The target was an antibiotic biosynthesis monooxygenase from Mucilaginibacter, or possibly one domain of it, and the binder was a nanobody of 112 residues.

Target sequence: MSISVVASLECRRDAGNVLSAELRKLVIASQKEDGCINCQVYQSQDQPSHFFIEEEWADDAMLKKHRQTRHYKYFTHILPALLNHPADVKVHKRLN

Starting nanobody: EVQLVESGGGLVQAGGSLRLSCVASGISLRGQLLAWYRQPPGNERDWVATIYRDGTSYADSVKGRFTVSRDNAKNTLYLQMNSLEPEDTATYYCWDSNSEIWGQGTLVTVSS

Folding the sequences together gives this model.
């Protein structure tokens, strides 16, 4: 059963372009991993400081492997410097 | 040509302090996402700290003891290291995310 991860991010003032660039790096690397079914990132049109990440992984083991990659760890190292508050990350089971 | 040069390393006793510097040439550090990493002897490089404008983040092992900062006029990134422990012994590197360039590193040795 696949695992969905949804993350909401609110960047600091003037960090939107850098966060967008770092998110694109994360997405490109994540899409190459075994078990990555989908990875998409979005920026809100109405609130440009708000970003949304949607991921789908084949199973929990693949999600755990993803979180051990160098590109994921790098992203976690830089992210707090770019955000107003900790990211809101939720893990879901897909219902359809 | 873009270069990052670290300095300020040396031998210090546990409990002591050091300030590391990373001077950039060929690029401006203003507005850059910058980081410090360290490589303990015989180990992989570990993340230490990140700075972007006034936003910072730190590895748990150094929180409260280390402070990252920069001086845009001197084009220099700093790492202030206080309350040093033997486990902080490593070669310290600065890193710029945009150019993806590493410095040569500066060795810090903390003795008991």
């Amino acid at each position: 059963m696949s695992i969905s991860v949804v993350a909401s991010l609110e960047c600091r003032r003037d960090a939107g372009n850098v966060l967008s660039a770092e998110l694109r790096k994360l997405v490109i690397a994540s899409q190459k991993e075994d078990g990555c079914i989908n990875c998409q990132v979005y920026q809100s049109q109405d609130q440009p400081s708000h970003f949304f990440i949607e991921e789908e992984w084949a199973d929990d083991a693949m999600l755990k492997k993803h979180r051990q990659t160098r590109h994921y760890k790098y992203f976690t190292h830089i992210l707090p410097a770019l955000l107003n508050h900790p990211a809101d990350v939720k893990v879901h089971k897909r219902l359809n | 040509e873009v270069q990052l040069v670290e300095s300020g390393g040396g031998l210090v006793q546990a409990g002591g302090s050091l300030r590391l510097s990373c001077v950039a040439s060929g690029i401006s550090l203003r507005g850059q996402l910058l980081a410090w990493y360290r490589q303990p002897p015989g180990n992989e490089r570990d993340w230490v700290a990140t700075i972007y404008r006034d936003g910072t983040s730190y590895a748990d092992s150094v929180k409260g003891r280390f402070t990252v900062s920069r001086d845009n006029a001197k084009n220099t990134l700093y790492l202030q290291m206080n309350s040093l422990e033997p486990e902080d012994t490593a070669t310290y590197y600065c890193w710029d995310s945009n150019s993806e360039i590493w410095g040569q590193g500066t060795l810090v040795t903390v003795s008991s």

The site was mostly helical. One side carried Ala15, Val18, Glu22 and Lys25, next to a loop of Arg12, Arg13 and Asp14. The other carried Arg70, Tyr74, His77, Ile78, Pro80, Ala81 and Leu82. Residues are numbered sequentially along each chain, without an antibody scheme. Every complex described here was modeled, and every binding outcome is a prediction.

In the starting nanobody, Leu33 of CDR1 rested on the target's Ile78. In CDR2, Thr50 and Ser57 hydrogen-bonded to the backbone of His77, while Tyr52 and Arg53 lay against the region around Asp14. Framework Trp47 met His77, and Trp95 of CDR3 met Tyr74. Each trial was compared with the parent, the best design up to that point. Substitutions always refer to the nanobody.

## Trial 1

With Y52N, D54Y and G55P in CDR2, predicted affinity fell sharply. The parent's Tyr52 had covered the target's Ala15, Val18 and Leu82 and hydrogen-bonded to the Asp14 backbone. The variant could not be placed reliably. A small polar asparagine probably covered that nonpolar patch poorly, and proline may have strained the loop.

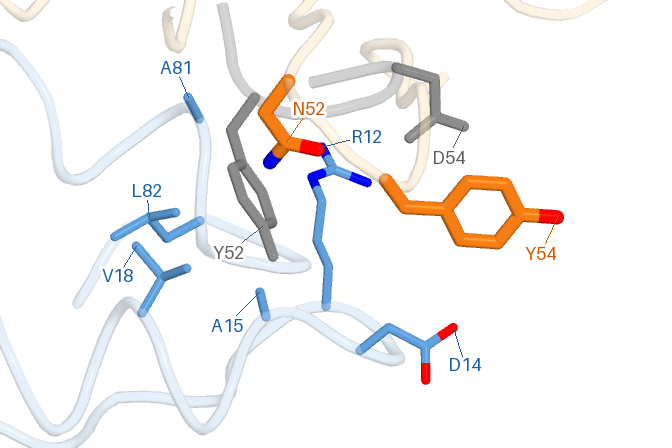
Y52N and D54Y near the target's Arg12, Asp14, Ala15, Val18 and Leu82, with old side chains gray, new ones orange and target residues blue. The close-ups each come from a single predicted structure, whose polar contacts are dashed; the text goes by what most predictions agree on, which may be fewer bonds.

## Trial 2

Together, G55T, S57F and S97R were predicted to be neutral, and the parent stayed. Thr55 gained a hydrogen bond to the target's Arg12, but Phe57, lacking a hydroxyl, lost the bond to the His77 backbone. In CDR3, Arg97 formed a salt bridge with the target's Glu22 while approaching the like-charged Lys25. Gains and costs may have canceled.

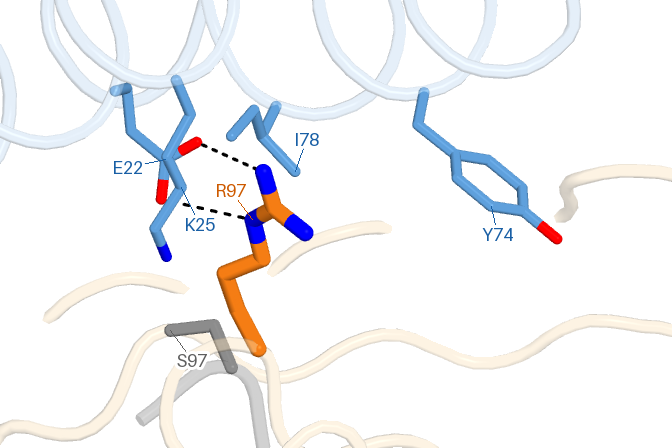
S97R beside the target's Glu22, Lys25 and Tyr74.

## Trial 3

L33Q, T50V and G55N brought a large fall in predicted affinity. Leu33 and Thr50 had both leaned on the target's Ile78, and no dependable binding arrangement emerged without them. Glutamine would put a polar group against that hydrocarbon, while valine mimics threonine's shape but cannot hydrogen-bond.

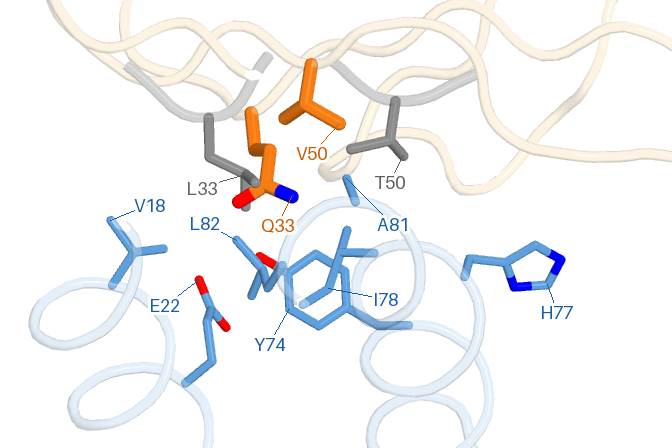
L33Q and T50V near the target's Val18, His77 and Ile78.

## Trial 4

The combination of T50V, Y52F and G55Q was predicted to be deleterious. Val50 and Phe52 kept their nonpolar contacts, but each lacked a hydroxyl, and the bonds to the target backbone at His77 and Asp14 disappeared. Gln55 gained a hydrogen bond to the target's Arg12, apparently too little to compensate.

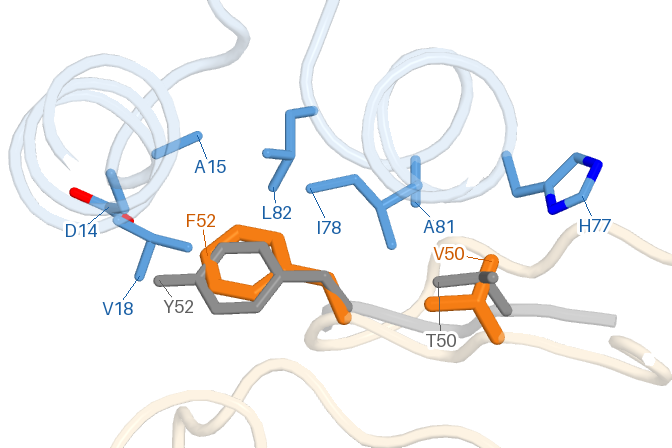
Y52F and T50V with the target's Asp14, Ala15, His77 and Ile78.

## Trial 5

After T50L, G55V and S97E, predicted affinity dropped steeply. The model found no convincing placement, so the cause was uncertain. Leucine could not reproduce Thr50's bond to the target's His77 backbone, and Glu97 introduced a negative charge where serine had grazed both Glu22 and Lys25.

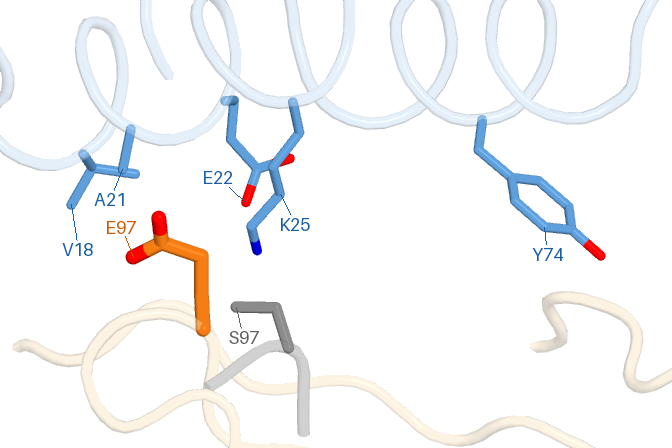
S97E near the target's Glu22, Lys25 and Tyr74.

## Trial 6

L33M, T50G and E100L were predicted to be strongly deleterious, and the complex was poorly defined. Glu100 of CDR3 had only brushed the target's Lys25, so the other substitutions were likelier causes. Glycine removed Thr50's side chain altogether, and flexible methionine may have fitted Ile78 less well than leucine.

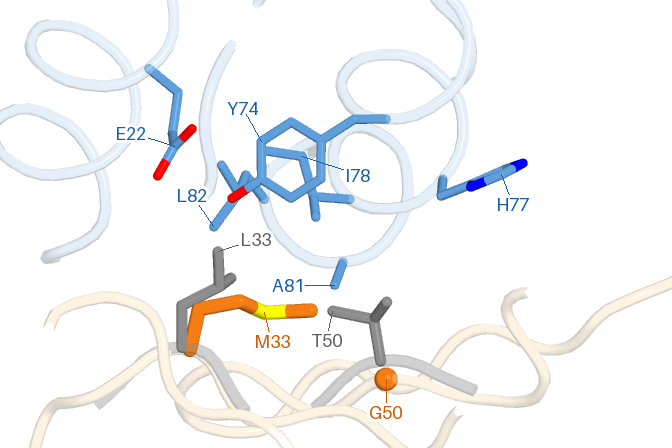
L33M and T50G, overlaid on the parent's pose, near the target's His77 and Ile78.

## Trial 7

With G31D in CDR1 and Y52W in CDR2, predicted affinity rose, and this variant became the parent. Trp52 lost tyrosine's bond to the target's Asp14 backbone, but lay across Asp14, Ala15, Val18 and Leu82 and gained a backbone hydrogen bond with Arg12. The nanobody's Arg53 now formed a salt bridge with Asp14. Since Asp31 only skimmed Val18, the broader ring was the likelier contributor, though it was not tested alone.

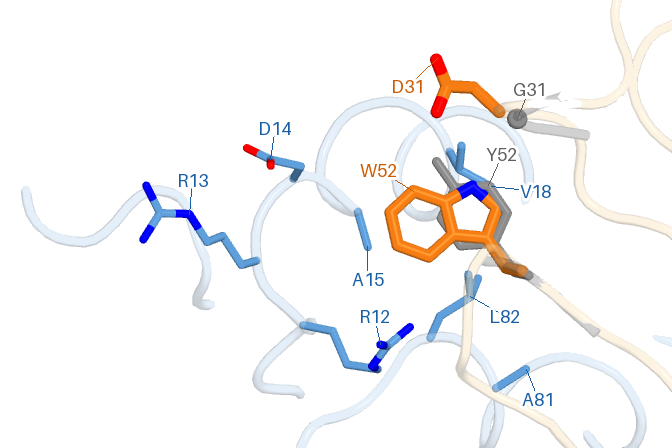
Y52W and G31D near the target's Arg12, Asp14, Ala15, Val18 and Leu82.

## Trial 8

L33I and W52A lowered predicted affinity greatly. The nanobody adopted a different pose, in which Ala52 scarcely reached the target's Arg12. Ile33 sat on Ala15 and Leu82, whereas leucine had contacted Val18, Glu22 and Ile78. Removing the large ring probably freed the patch and let the binder move.

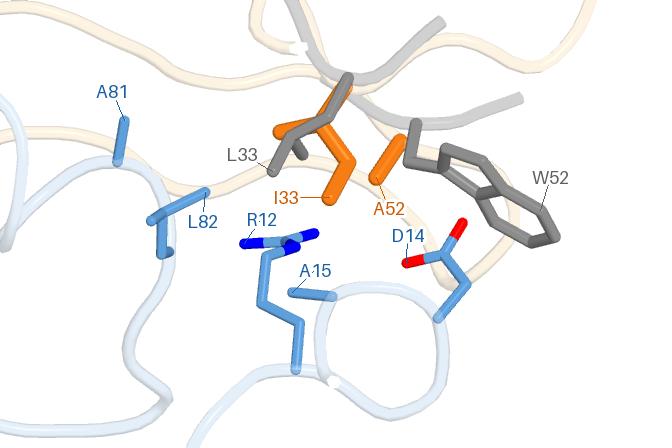
L33I and W52A near the target's Arg12, Ala15 and Leu82, with the parent overlaid on the new pose.

## Trial 9

Q32R, G55R and N98K were predicted to be beneficial and were carried forward. Where glycine had offered little, Arg55 lay along the target's Arg12 and Ala81 and hydrogen-bonded to the backbone of Ala81 and Leu83. These contacts may have outweighed repulsion from Arg12. Framework Tyr37 also engaged Tyr74 and His77, although Ser57 lost its hold on His77 and Pro80. Arg32 made no lasting contact, and Lys98 very little.

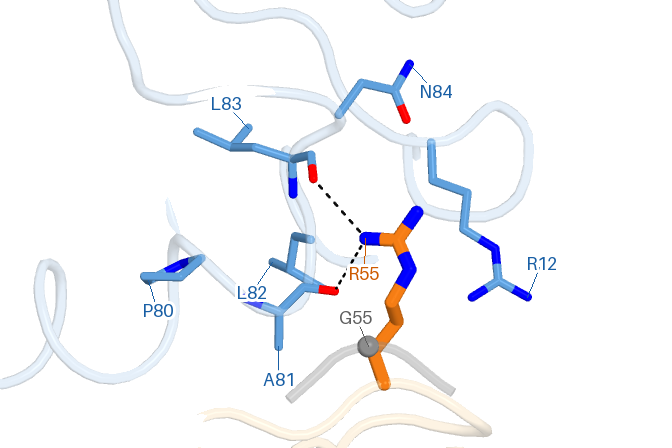
G55R beside the target's Arg12, Ala81 and Leu83.

## Trial 10

T50H, D54E and S57A sent predicted affinity far below the parent's. His50 still touched the target's Ile78 but lost the bond to the His77 backbone, and Glu54 lacked the salt bridge that Asp54 had made with Arg12. The pose shifted, and the nanobody's Tyr37 left Tyr74 and His77. Histidine may have been too bulky for threonine's place.

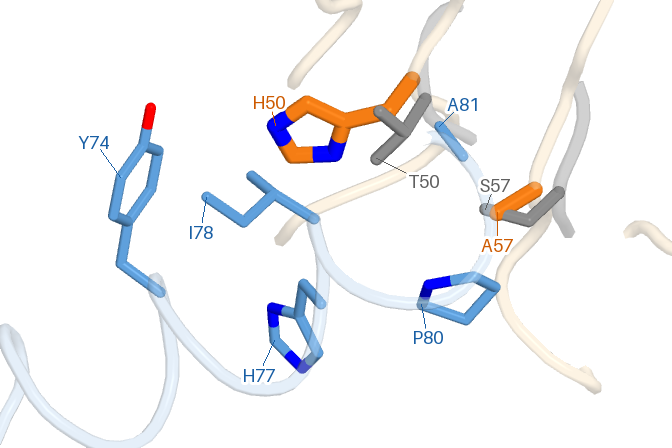
T50H and S57A near the target's His77, Ile78 and Pro80.

## Trial 11

R55S, S57I and E100D raised predicted affinity, giving a new parent. Ser55 hydrogen-bonded to the target's Arg12, replacing a like-charge encounter, and kept the bond to the Ala81 backbone. Ile57 settled onto Pro80 and Ala81, nonpolar residues that serine had only grazed. These changes seemingly outweighed the loss of salt bridges from the nanobody's Glu100 to Lys25 and from its Asp54 to Arg12.

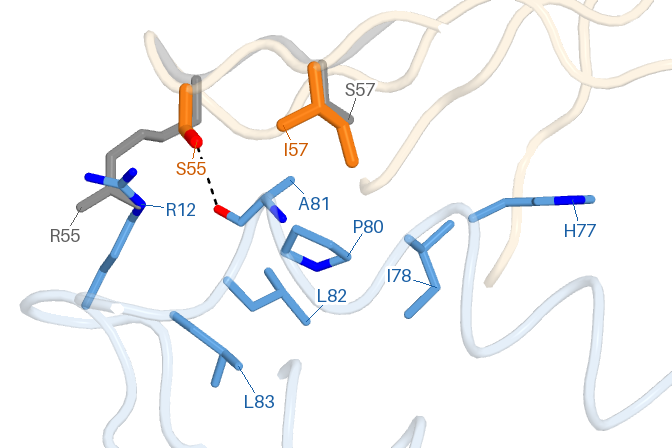
R55S and S57I with the target's Arg12, Pro80 and Ala81.

## Trial 12

The pair T50N and W52Y was predicted to be highly deleterious, with no trustworthy pose. Tyrosine at 52 had supported a defined complex in the starting design, so suspicion fell mainly on Asn50. Though polar, asparagine may lack the shape to bond to the target's His77 backbone while fitting against Ile78.

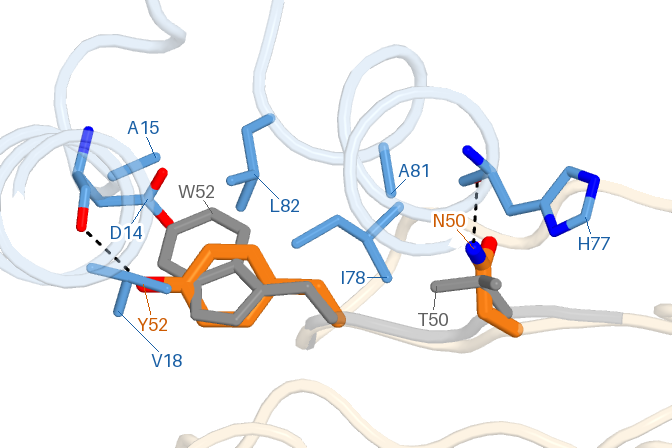
W52Y and T50N near the target's Ala15, His77, Ile78 and Leu82.

## Trial 13

On introducing L33Q, T50V and W95Y, predicted affinity fell a long way, and the binding arrangement became uncertain. In the parent, all of these positions touched the target's Ile78, and Trp95 also lay on Tyr74. Making that cluster more polar at 33 and smaller at 95 probably compounded the loss of the Thr50 hydroxyl.

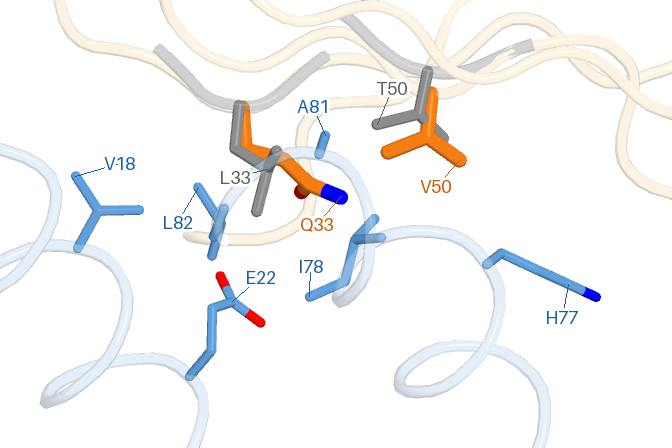
L33Q and T50V, overlaid on the parent's pose, near the target's Val18, His77 and Ile78.

## Trial 14

L33Y, T50D and S55H caused a steep decline in predicted affinity. Without a reliable pose, only chemistry suggested why. Tyrosine may have crowded Leu33's space among the target's Val18, Ile78 and Leu82, and aspartate would bring a charge against Ile78. His55 replaced a small hydrogen-bonding partner of Arg12.

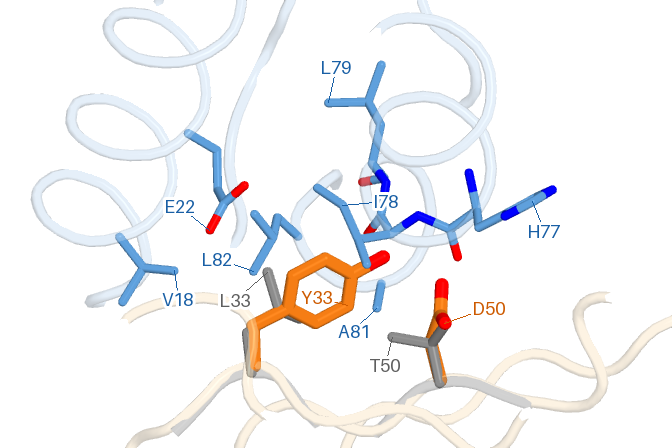
L33Y and T50D, overlaid on the parent's pose, near the target's Val18, Ile78 and Leu82.

## Trial 15

D31T, L33I and T50L proved severely deleterious in the prediction, again without a well-defined complex. Asp31 had contributed little contact. Isoleucine at 33 kept leucine's size but branched closer to the backbone, perhaps spoiling the fit, and Leu50 could not hydrogen-bond to the target's His77.

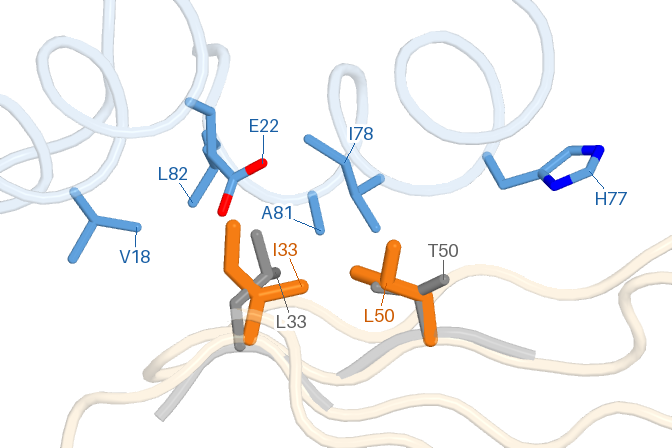
L33I and T50L, overlaid on the parent's pose, near the target's His77, Ile78 and Leu82.

## Trial 16

With W52F, S55A and S97N, predicted affinity fell, and the parent was retained. Phe52 kept the target's Ala15 and Leu82 but no longer reached Asp14. Ala55 lost the hydrogen bonds to Arg12 and Ala81. Asn97 bonded to Glu22 alone, whereas serine had also bonded to Lys25. These modest losses probably added up.

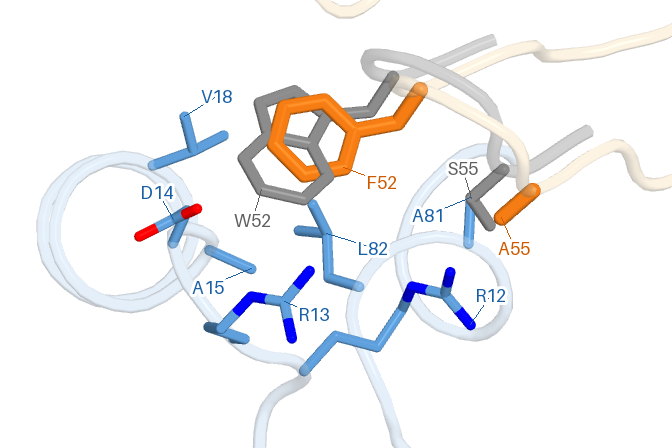
W52F and S55A near the target's Arg12, Asp14, Ala15, Ala81 and Leu82.

## What the predictions favored

The best design came from trial 11 and carried G31D, Q32R, Y52W, G55S, S57I, N98K and E100D. Its interface was modeled with confidence, and its predicted affinity was far above that of the start.

Final nanobody: EVQLVESGGGLVQAGGSLRLSCVASGISLRDRLLAWYRQPPGNERDWVATIWRDSTIYADSVKGRFTVSRDNAKNTLYLQMNSLEPEDTATYYCWDSKSDIWGQGTLVTVSS

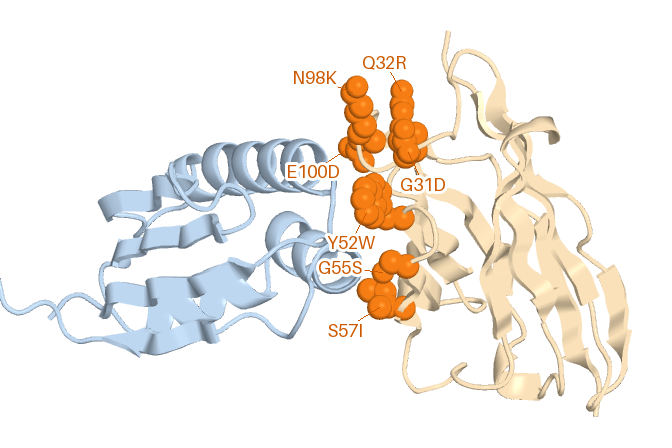
The whole final complex, with the target pale blue, the nanobody pale orange and side chains differing from the start shown as orange spheres.

The predictions favored a nonpolar center. The nanobody's Leu33 fitted among the target's Val18, Ile78 and Leu82, and Thr50 combined a compact fit on Ile78 with a hydrogen bond to the His77 backbone. Every variant replacing either had lower predicted affinity, although neither was changed alone. Position 52 suited a broad aromatic side chain, preferably tryptophan, over Ala15 and Leu82, while the nanobody's Tyr37, Trp47, Trp95 and Trp102 surrounded Tyr74 and His77.

At the rim, the favored design had a nonpolar Ile57 on the target's Pro80 and Ala81, and a positive Arg53 opposite Asp14. It used small hydrogen-bonding side chains elsewhere, with Ser55 at Arg12 and Ala81, and Ser97 between Glu22 and Lys25. The predictions argued against shrinking the ring at 52, stripping the hydroxyl from 50, or placing bulky, charged or differently shaped side chains at 33 and 50.